Researcher: How does a small protein hold on to a surface where nonpolar side chains lie among acidic groups and exposed loop backbone? Covering the former sheds water favorably, but buried polar groups need new partners. That is the problem at this site on dipeptidyl-peptidase 6 from Rhodobacterales.

The target sequence is: MSDPRLTPIPALTTRSEPARITVPVADLCRSPGGPRDRQLLFGDSLTQLGPDTGGYTYVQAEKDGYCGHIRTDALGKAQVGTHWVIAPATHIYSDATFKSPEICSLSFGSRVTVTGTTENYAVTPEGFIPLKHLREKTQHFDDPAAVAALFLGTPYLWGGNSRWGIDCSGLVQAALLACGVPCPGDSDQQLILGDVAKPPYRRNDLLFWKGHVALVSDPETLIHANAHTMLTVHEPISEAILRIGKQGDGPVTAHRRLVPDAG

The starting minibinder is: MKIKKIIGVLIQIAPLKLVSPNIVKVSITVFIRVADDDDEDKSSLVIVKFEPINITKDEYDKLLELKIKLEDNV

The two are predicted to dock like this:
């Protein structure tokens, strides 16, 4: 049975034209104007699969293969990114000075094309971004939990992928993609990840429940974006397991280890 | 010596661009869950990422059909 989240629907696929996201955050919806399934960030590459229909275009994201409908006015000409935003958020400035008006804000994980530098700013076609907030696309983080921690305090948002709103699986994806690890978008798809593991817990383990995923930050603590607090928080693992069980969402259904044993 | 089994597959096929009216450049990444012989509870992940390839639109459509069959039959 095909999964329309990850397999293009043939009846909707009449073209194959690259594009990129040109707004800070864009919803990826299951139908034109319909419910949000995921979000894409500024500079994310995608393929336009269908024509503009009612202001929406059917697309497939390059980062994880996710399919859906996106506002056509969020799309721009395809462009290869050279750098990532590696601060929790940054600004595009109108000039190479912190006193100039900002044009917009970009989330961690946004992709930009640096065409030149000043002493403290990257030059991009859209404006000026503090150099310290960017990293070259080939230089990955090595610790998913450290990346996830950059999102502490970020509000929970169903289908969210940004500093302004993120969900449980979006947090895991942000962390793994920043470490150069391919990662599907949704928690049920993320069950493919890692080696099967069991306690004791280790940093960068994944814990799964029905409809939820969390990242272990140390042997007693996890980090997750969750609908109980509506925030991204650290939580004691034992307390999370008890609470989720009491709420009727069942036990941990899978425990995965992302980092191979030190050899 | 133990034979490995594939017990889960997720195939990402992304059409990157049209090279010509009938040729599309695609990227393919395969997530493979591998188990030792007779113990599926001890499985691990292997990720294979292929260099992008140019294929016809017909080949792309067939590749999507095969992706579905492969994912469904593991």
């Amino acid at each position: 049975m095909s999964d329309p989240r990850l397999t293009p629907i043939p009846a909707l696929t009449t073209r194959s034209e690259p594009a990129r996201i040109t707004v800070p955050v864009a919803d990826l919806c299951r139908s034109p104007g319909g419910p949000r399934d995921r979000q894409l960030l500024f500079g994310d590459s995608l393929t336009q699969l269908g024509p503009d229909t009612g202001g929406y275009t059917y697309v497939q994201a390059e980062k994880d293969g996710y399919c859906g409908h996106i506002r056509t006015d969020a799309l721009g000409k395809a462009q290869v990114g050279t750098h990532w935003v590696i601060a929790p958020a940054t600004h595009i400035y109108s000039d190479a000075t912190f006193k100039s008006p900002e044009i917009c804000s970009l989330s961690f994980g946004s992709r930009v094309t640096v065409t030149g530098t000043t002493e403290n700013y990257a030059v991009t076609p859209e404006g000026f971004i503090p150099l310290k907030h960017l990293r070259e696309k080939t230089q990955h983080f090595d610790d998913p939990a450290a990346v996830a921690a950059l999102f502490l305090g970020t509000p929970y948002l169903w289908g969210g992928n940004s500093r302004w709103g993120i969900d449980c699986s979006g947090l895991v994806q942000a962390a793994l993609l920043a470490c150069g690890v391919p990662c599907p978008g949704d928690s049920d798809q993320q069950l493919i990840l890692g080696d099967v593991a069991k306690p004791p817990y280790r940093r960068n383990d994944l814990l799964f429940w029905k409809g939820h995923v969390a990242l272990v930050s140390d042997p007693e603590t996890l980090i997750h974006a969750n609908a109980h607090t509506m925030l991204t928080v650290h939580e004691p693992i034992s307390e999370a397991i008890l609470r989720i069980g009491k709420q009727g969402d069942g036990p941990v259904t899978a425990h995965r280890r992302l980092v191979p044993d030190a050899g | 010596m133990k034979i490995k089994k594939i017990i889960g597959v997720l195939i990402q096929i992304a059409p990157l661009k049209l090279v010509s009216p009938n040729i599309v450049k695609v990227s393919i990444t395969v997530f493979i869950r591998v188990a030792d012989d007779d113990d599926e509870d001890k499985s691990s992940l292997v990720i294979v990422k292929f260099e992008p390839i140019n294929i016809t639109k017909d080949e792309y459509d067939k590749l999507l059909e095969l992706k579905i069959k492969l994912e469904d039959n593991v």

Modeller: All structures and outcomes here are computed, not measured, with each effect reflecting how a predicted interface is rated. Each trial is compared with the parent sequence, meaning the best design so far.

Researcher: What does D41M do, in a binder loop?

Modeller: It is predicted to be strongly deleterious. Asp41 only grazes the target's Val196, and the methionine variant cannot be placed reliably. A charged side chain becomes nonpolar, but that faint contact does not explain so large a loss.

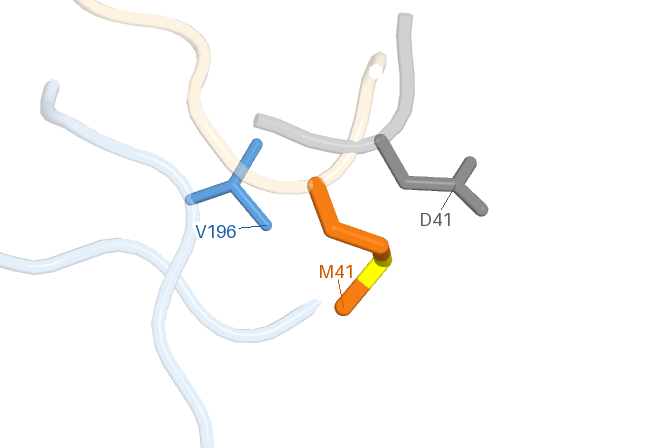
D41M beside target Val196, with the old side chain gray, the new one orange and the target blue. Throughout, dashed lines are the polar contacts of just the one model drawn; the text counts only contacts that most of the models share.

Researcher: And S44Q, in the binder's third strand?

Modeller: It comes out behind in the prediction. Ser44 rests against the target's Asp195, whereas glutamine hardly meets it. The shorter polar side chain may simply fit this spot more closely.

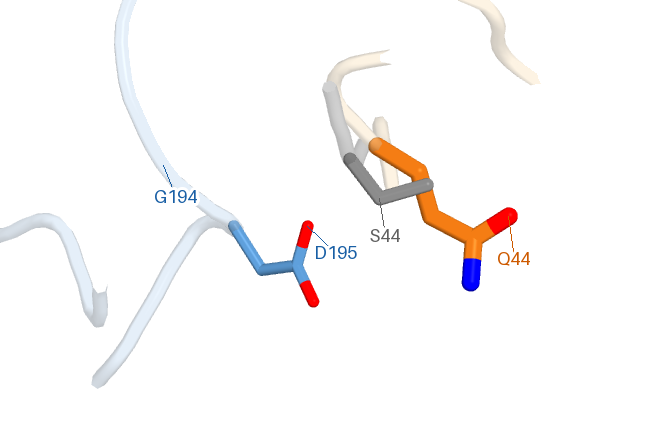
S44Q with target Gly194 and Asp195.

Researcher: What about I68K, in the binder's helix?

Modeller: The modelled interface deteriorates. Ile68 lies against target Ser2 and Thr7, while lysine contacts Met1 and Ser2. The binder's Asp72 also loses its hydrogen bond to the backbone of target Met1, which may add to the cost.

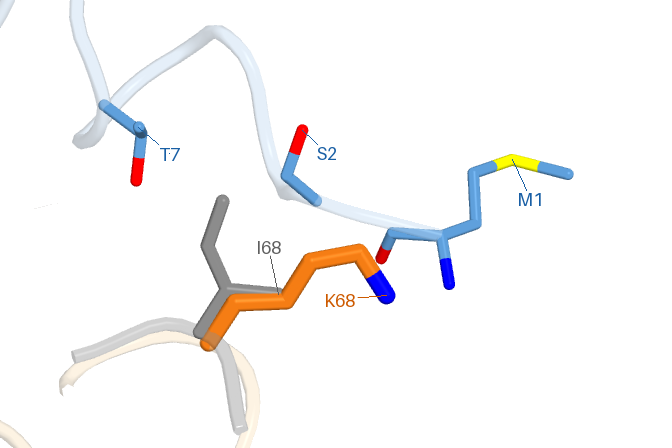
I68K with target Met1, Ser2 and Thr7.

Researcher: How does I68L fare at the same position?

Modeller: This too is predicted to be deleterious, and no dependable arrangement emerges. Leucine retains the size and nonpolar character, so the two substitutions together suggest that isoleucine's particular shape matters beside target Ser2 and Thr7.

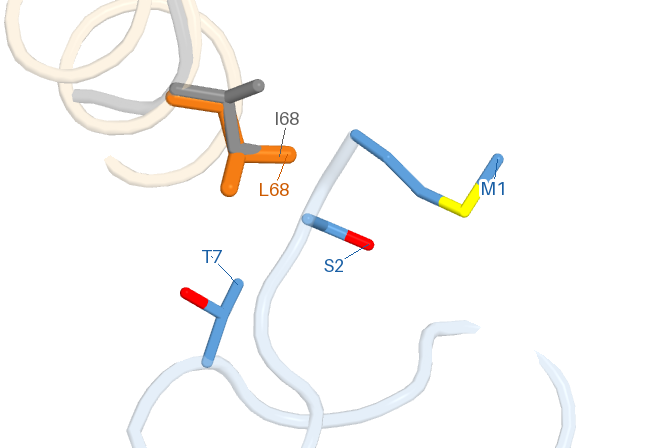
I68L with target Met1, Ser2 and Thr7.

Researcher: What follows from I47R, in the third strand?

Modeller: It is predicted to destabilize the complex greatly. Ile47 sits against the target's Pro182, and with arginine the binder's placement becomes uncertain. A long, charged side chain is probably a poor partner for that nonpolar ring.

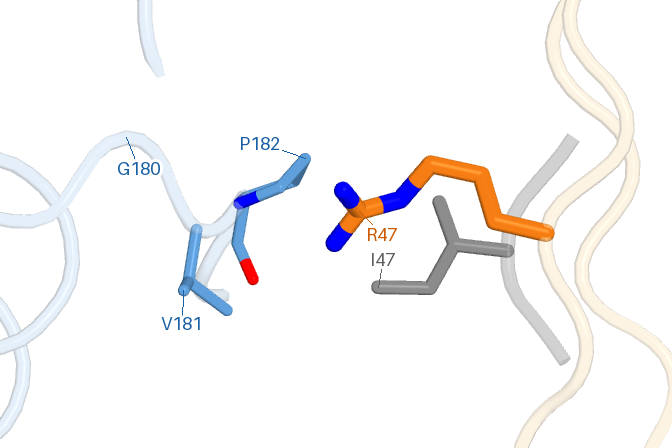
I47R laid onto the earlier design's pose, with target Gly180, Val181 and Pro182.

Researcher: In the second strand, what does F31Y do?

Modeller: It comes out far behind in the prediction. Phe31 covers a hydrophobic patch made of target Pro182, Pro184, Ile192 and Leu193. The variant has no trustworthy placement, although tyrosine adds only a hydroxyl. That group may lack room or a hydrogen-bond partner.

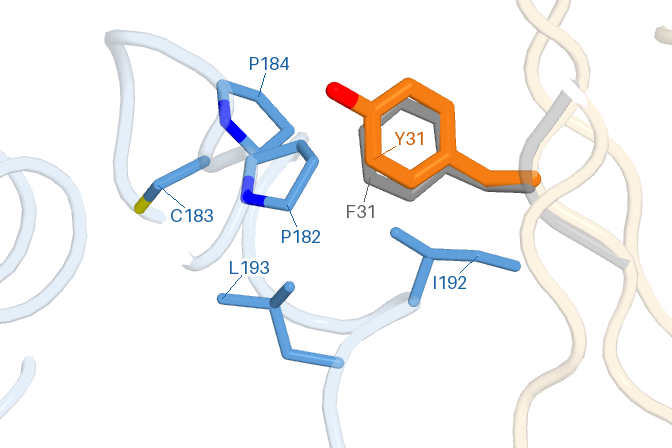
F31Y with target Pro182, Pro184, Ile192 and Leu193.

Researcher: And a larger aromatic ring, with F31W?

Modeller: The modelled interface deteriorates sharply, leaving tryptophan's contacts unresolved. Aromatic character alone seems insufficient, and the double ring may be too bulky for the space phenylalanine occupies.

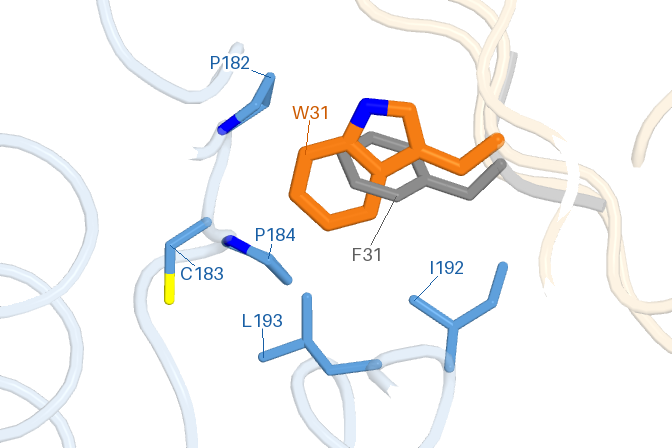
F31W with target Pro182, Pro184, Ile192 and Leu193.

Researcher: What happens with L18I, in the first strand?

Modeller: The substitution is predicted to be deleterious. Leu18 just brushes target Ser16 and Glu17, and the variant's position is uncertain. Branching moves closer to the backbone, but these light contacts offer no clear explanation.

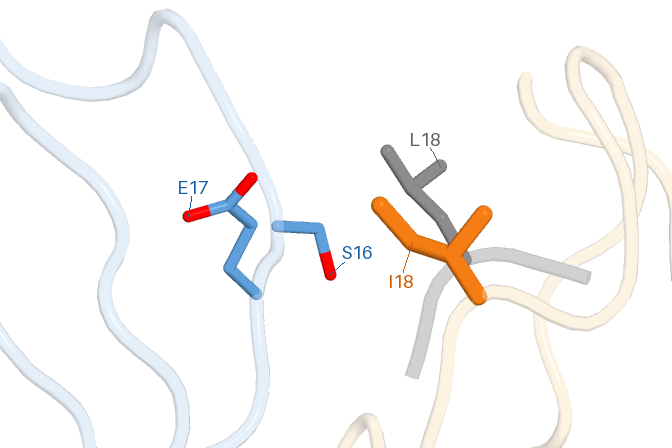
L18I with target Ser16 and Glu17.

Researcher: Back in the second strand, how about F31M?

Modeller: It is predicted to destabilize the complex severely, with no reliable fit to inspect. Methionine is hydrophobic but flexible, so the target's proline-rich patch may need the flat, rigid face of phenylalanine.

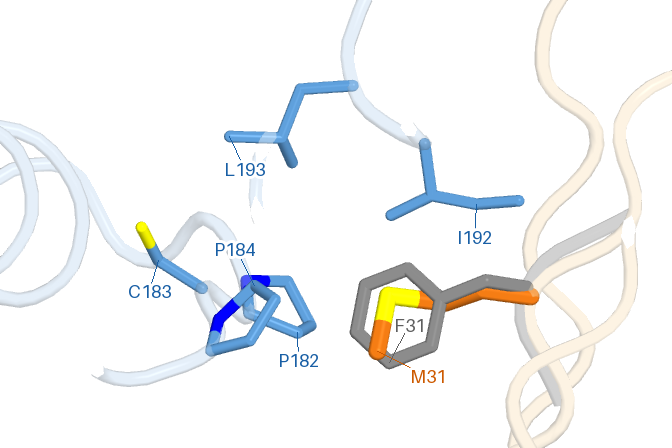
F31M with target Pro182, Pro184, Ile192 and Leu193.

Researcher: What does L16V do in the first strand?

Modeller: Valine comes out behind in the prediction. Leu16 leans on the target's Glu62, whose side chain offers nonpolar carbons as well as a charge. Valine may be too short to reach, though the variant's geometry is too uncertain to confirm that.

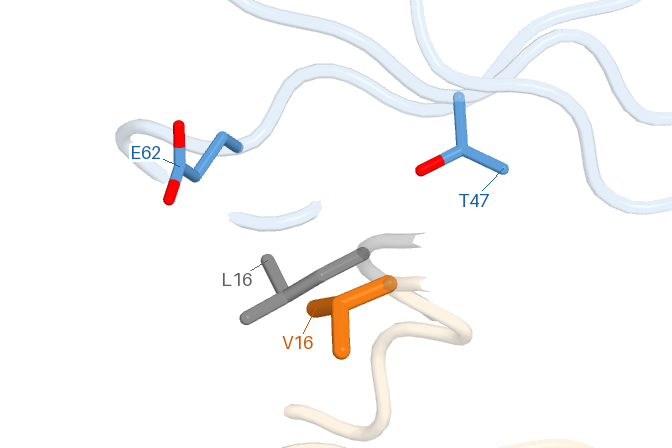
L16V with target Thr47 and Glu62.

Researcher: And nearby, A14G?

Modeller: It is predicted to be highly deleterious. Ala14 makes only glancing contact with target Gln60, and the glycine variant finds no convincing placement. Removing the methyl group frees the backbone, which could loosen the strand.

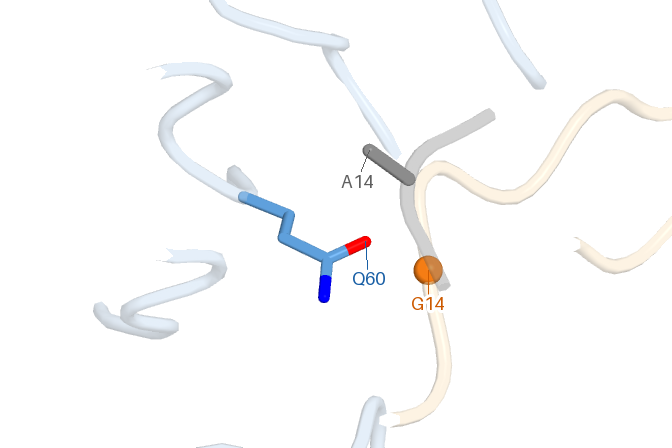
A14G with target Gln60.

Researcher: What does L45A do in the third strand?

Modeller: The modelled interface improves greatly, and this becomes the parent sequence. Leu45 contacts target Ile192, Leu193 and Gly194. Alanine gives up Ile192 but keeps the others, along with the hydrogen bond from its backbone to target Asp195. Elsewhere, binder Leu10 gains contact with target Leu6. The smaller side chain plausibly lets the binder settle more comfortably.

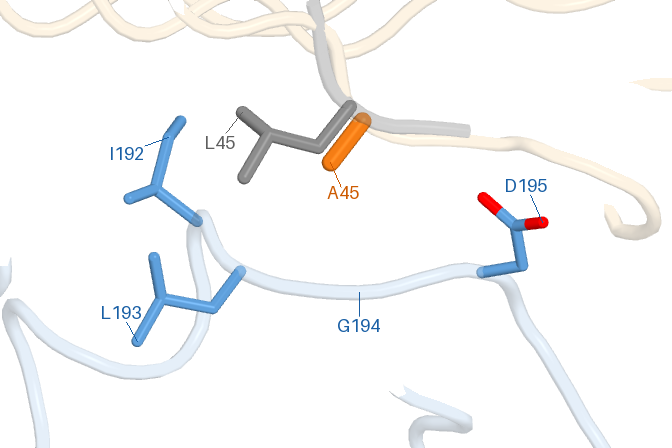
L45A with target Ile192, Leu193, Gly194 and Asp195.

Researcher: With Ala45 in place, what about P15I in the first strand?

Modeller: It is predicted to be beneficial, and joins L45A in the parent sequence. Like proline, isoleucine touches target Thr47 and hydrogen-bonds to it through the backbone, but it adds contact with target Leu49 and a backbone bond to Gln60. The backbones of binder Leu16 and Leu18 gain bonds to target Thr47 and the Ser16 backbone, respectively. In the helix, binder Leu64 replaces Lys67 and Ile68 against target Thr7. Proline lacks an amide hydrogen and restricts the chain, so replacing it probably helps the strand align with the target.

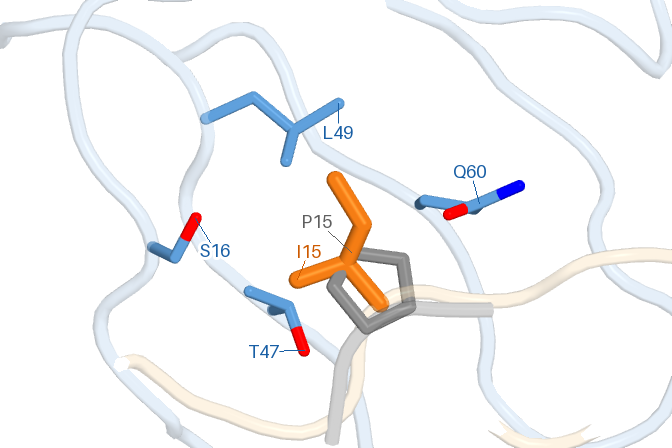
P15I with target Ser16, Thr47, Leu49 and Gln60.

Researcher: How does F31Q fare in this parent sequence?

Modeller: It falls far behind in the prediction, and its contacts cannot be assigned with confidence. A polar amide is presumably a poor replacement for a phenyl ring on the target's hydrophobic patch.

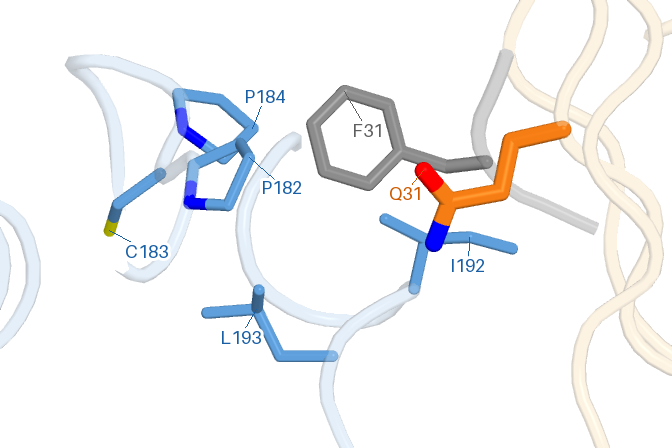
F31Q with target Pro182, Pro184, Ile192 and Leu193.

Researcher: And G8V, in the first strand?

Modeller: Valine is predicted to destabilize the complex markedly. Gly8 lies just within reach of target Ile192, and the variant has no well-defined placement. There may be too little room for a branched side chain.

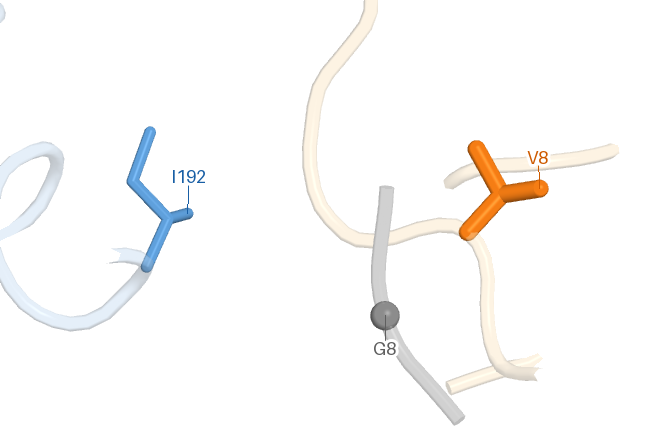
G8V with target Ile192.

Researcher: What about I13A, along the same strand?

Modeller: The modelled interface deteriorates badly, and the binder shifts. Alanine keeps the bond from Ile13's backbone to target Gln60, pairs with the backbone of target Leu6 and touches Thr7. Binder Ile15 gains contacts with target Pro8 and Thr13, and the Leu16 backbone bonds to target Ser16. However, binder Leu10 and Gln12 lose their packing against target Pro184 and Asp64, respectively, and Ile15 loses its bond to target Thr47. The Ile13 side chain may help maintain the original seating, which the new contacts apparently cannot replace.

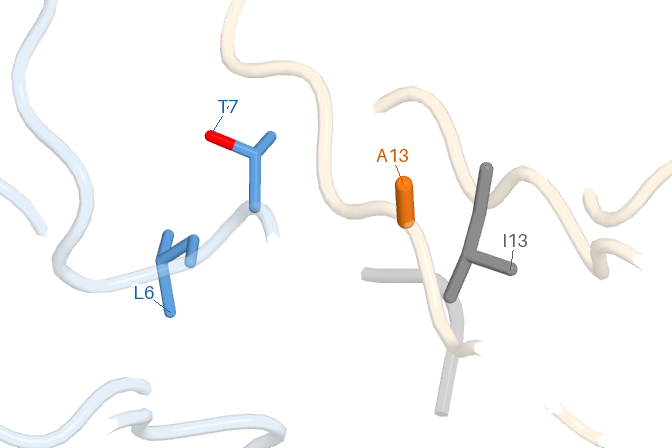
I13A with target Leu6 and Thr7.

Researcher: What does S43V do, in the loop before the third strand?

Modeller: It comes out behind in the prediction. Valine preserves serine's backbone pairing with target Val196 and also nestles against that residue. But binder Ser44 loses contact with target Asp195, and binder Ala45 with target Leu193, so the local gain seems to cost more next door.

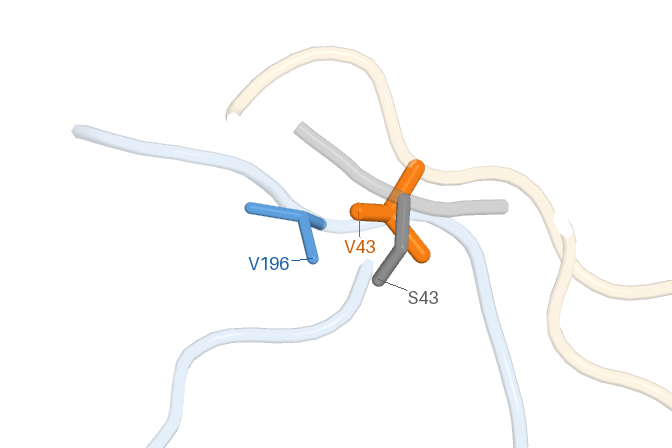
S43V with target Val196.

Researcher: Which design is best overall?

Modeller: The one carrying L45A and P15I, which comes out far ahead of the start in the prediction and has a confidently modelled interface.

Its sequence is: MKIKKIIGVLIQIAILKLVSPNIVKVSITVFIRVADDDDEDKSSAVIVKFEPINITKDEYDKLLELKIKLEDNV

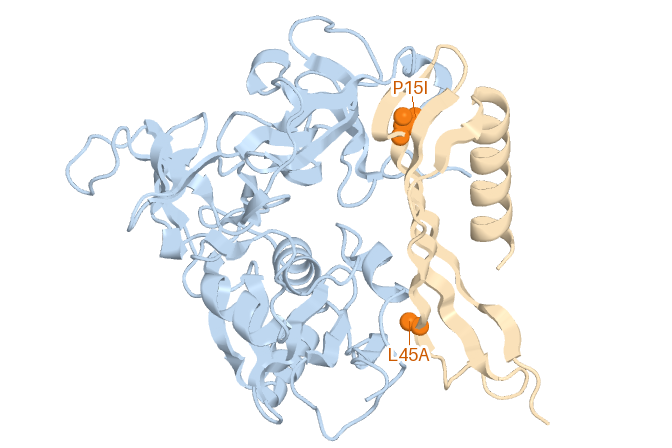
The whole final complex, with the target pale blue, the binder pale orange and the side chains changed by L45A and P15I as orange spheres.

Researcher: So what does this target want from a binder?

Modeller: The predictions favor a closely fitted nonpolar center flanked by backbone hydrogen bonds. Binder Phe31 covers target Pro182, Pro184, Ile192 and Leu193, supported by the binder's Leu10 and Ile47. Along the first strand, they favor isoleucine over proline at 15, with backbone bonds to target Ser16, Thr47 and Gln60, and they favor keeping binder Ile13, Ala14, Leu16 and Leu18. Beside the target's stretch from Ile192 to Val196, small binder residues fare best: Gly8, Ser43, Ser44 and Ala45. Binder Arg33 also bonds to that stretch's backbone, though no trial tests it.

The predictions argue against exchanging Phe31 for a larger, more flexible or more polar residue, putting arginine against target Pro182, or adding bulk at those small positions. They also favor leaving binder Asp41 and Ile68 alone, since even a residue with little direct contact can be costly to replace.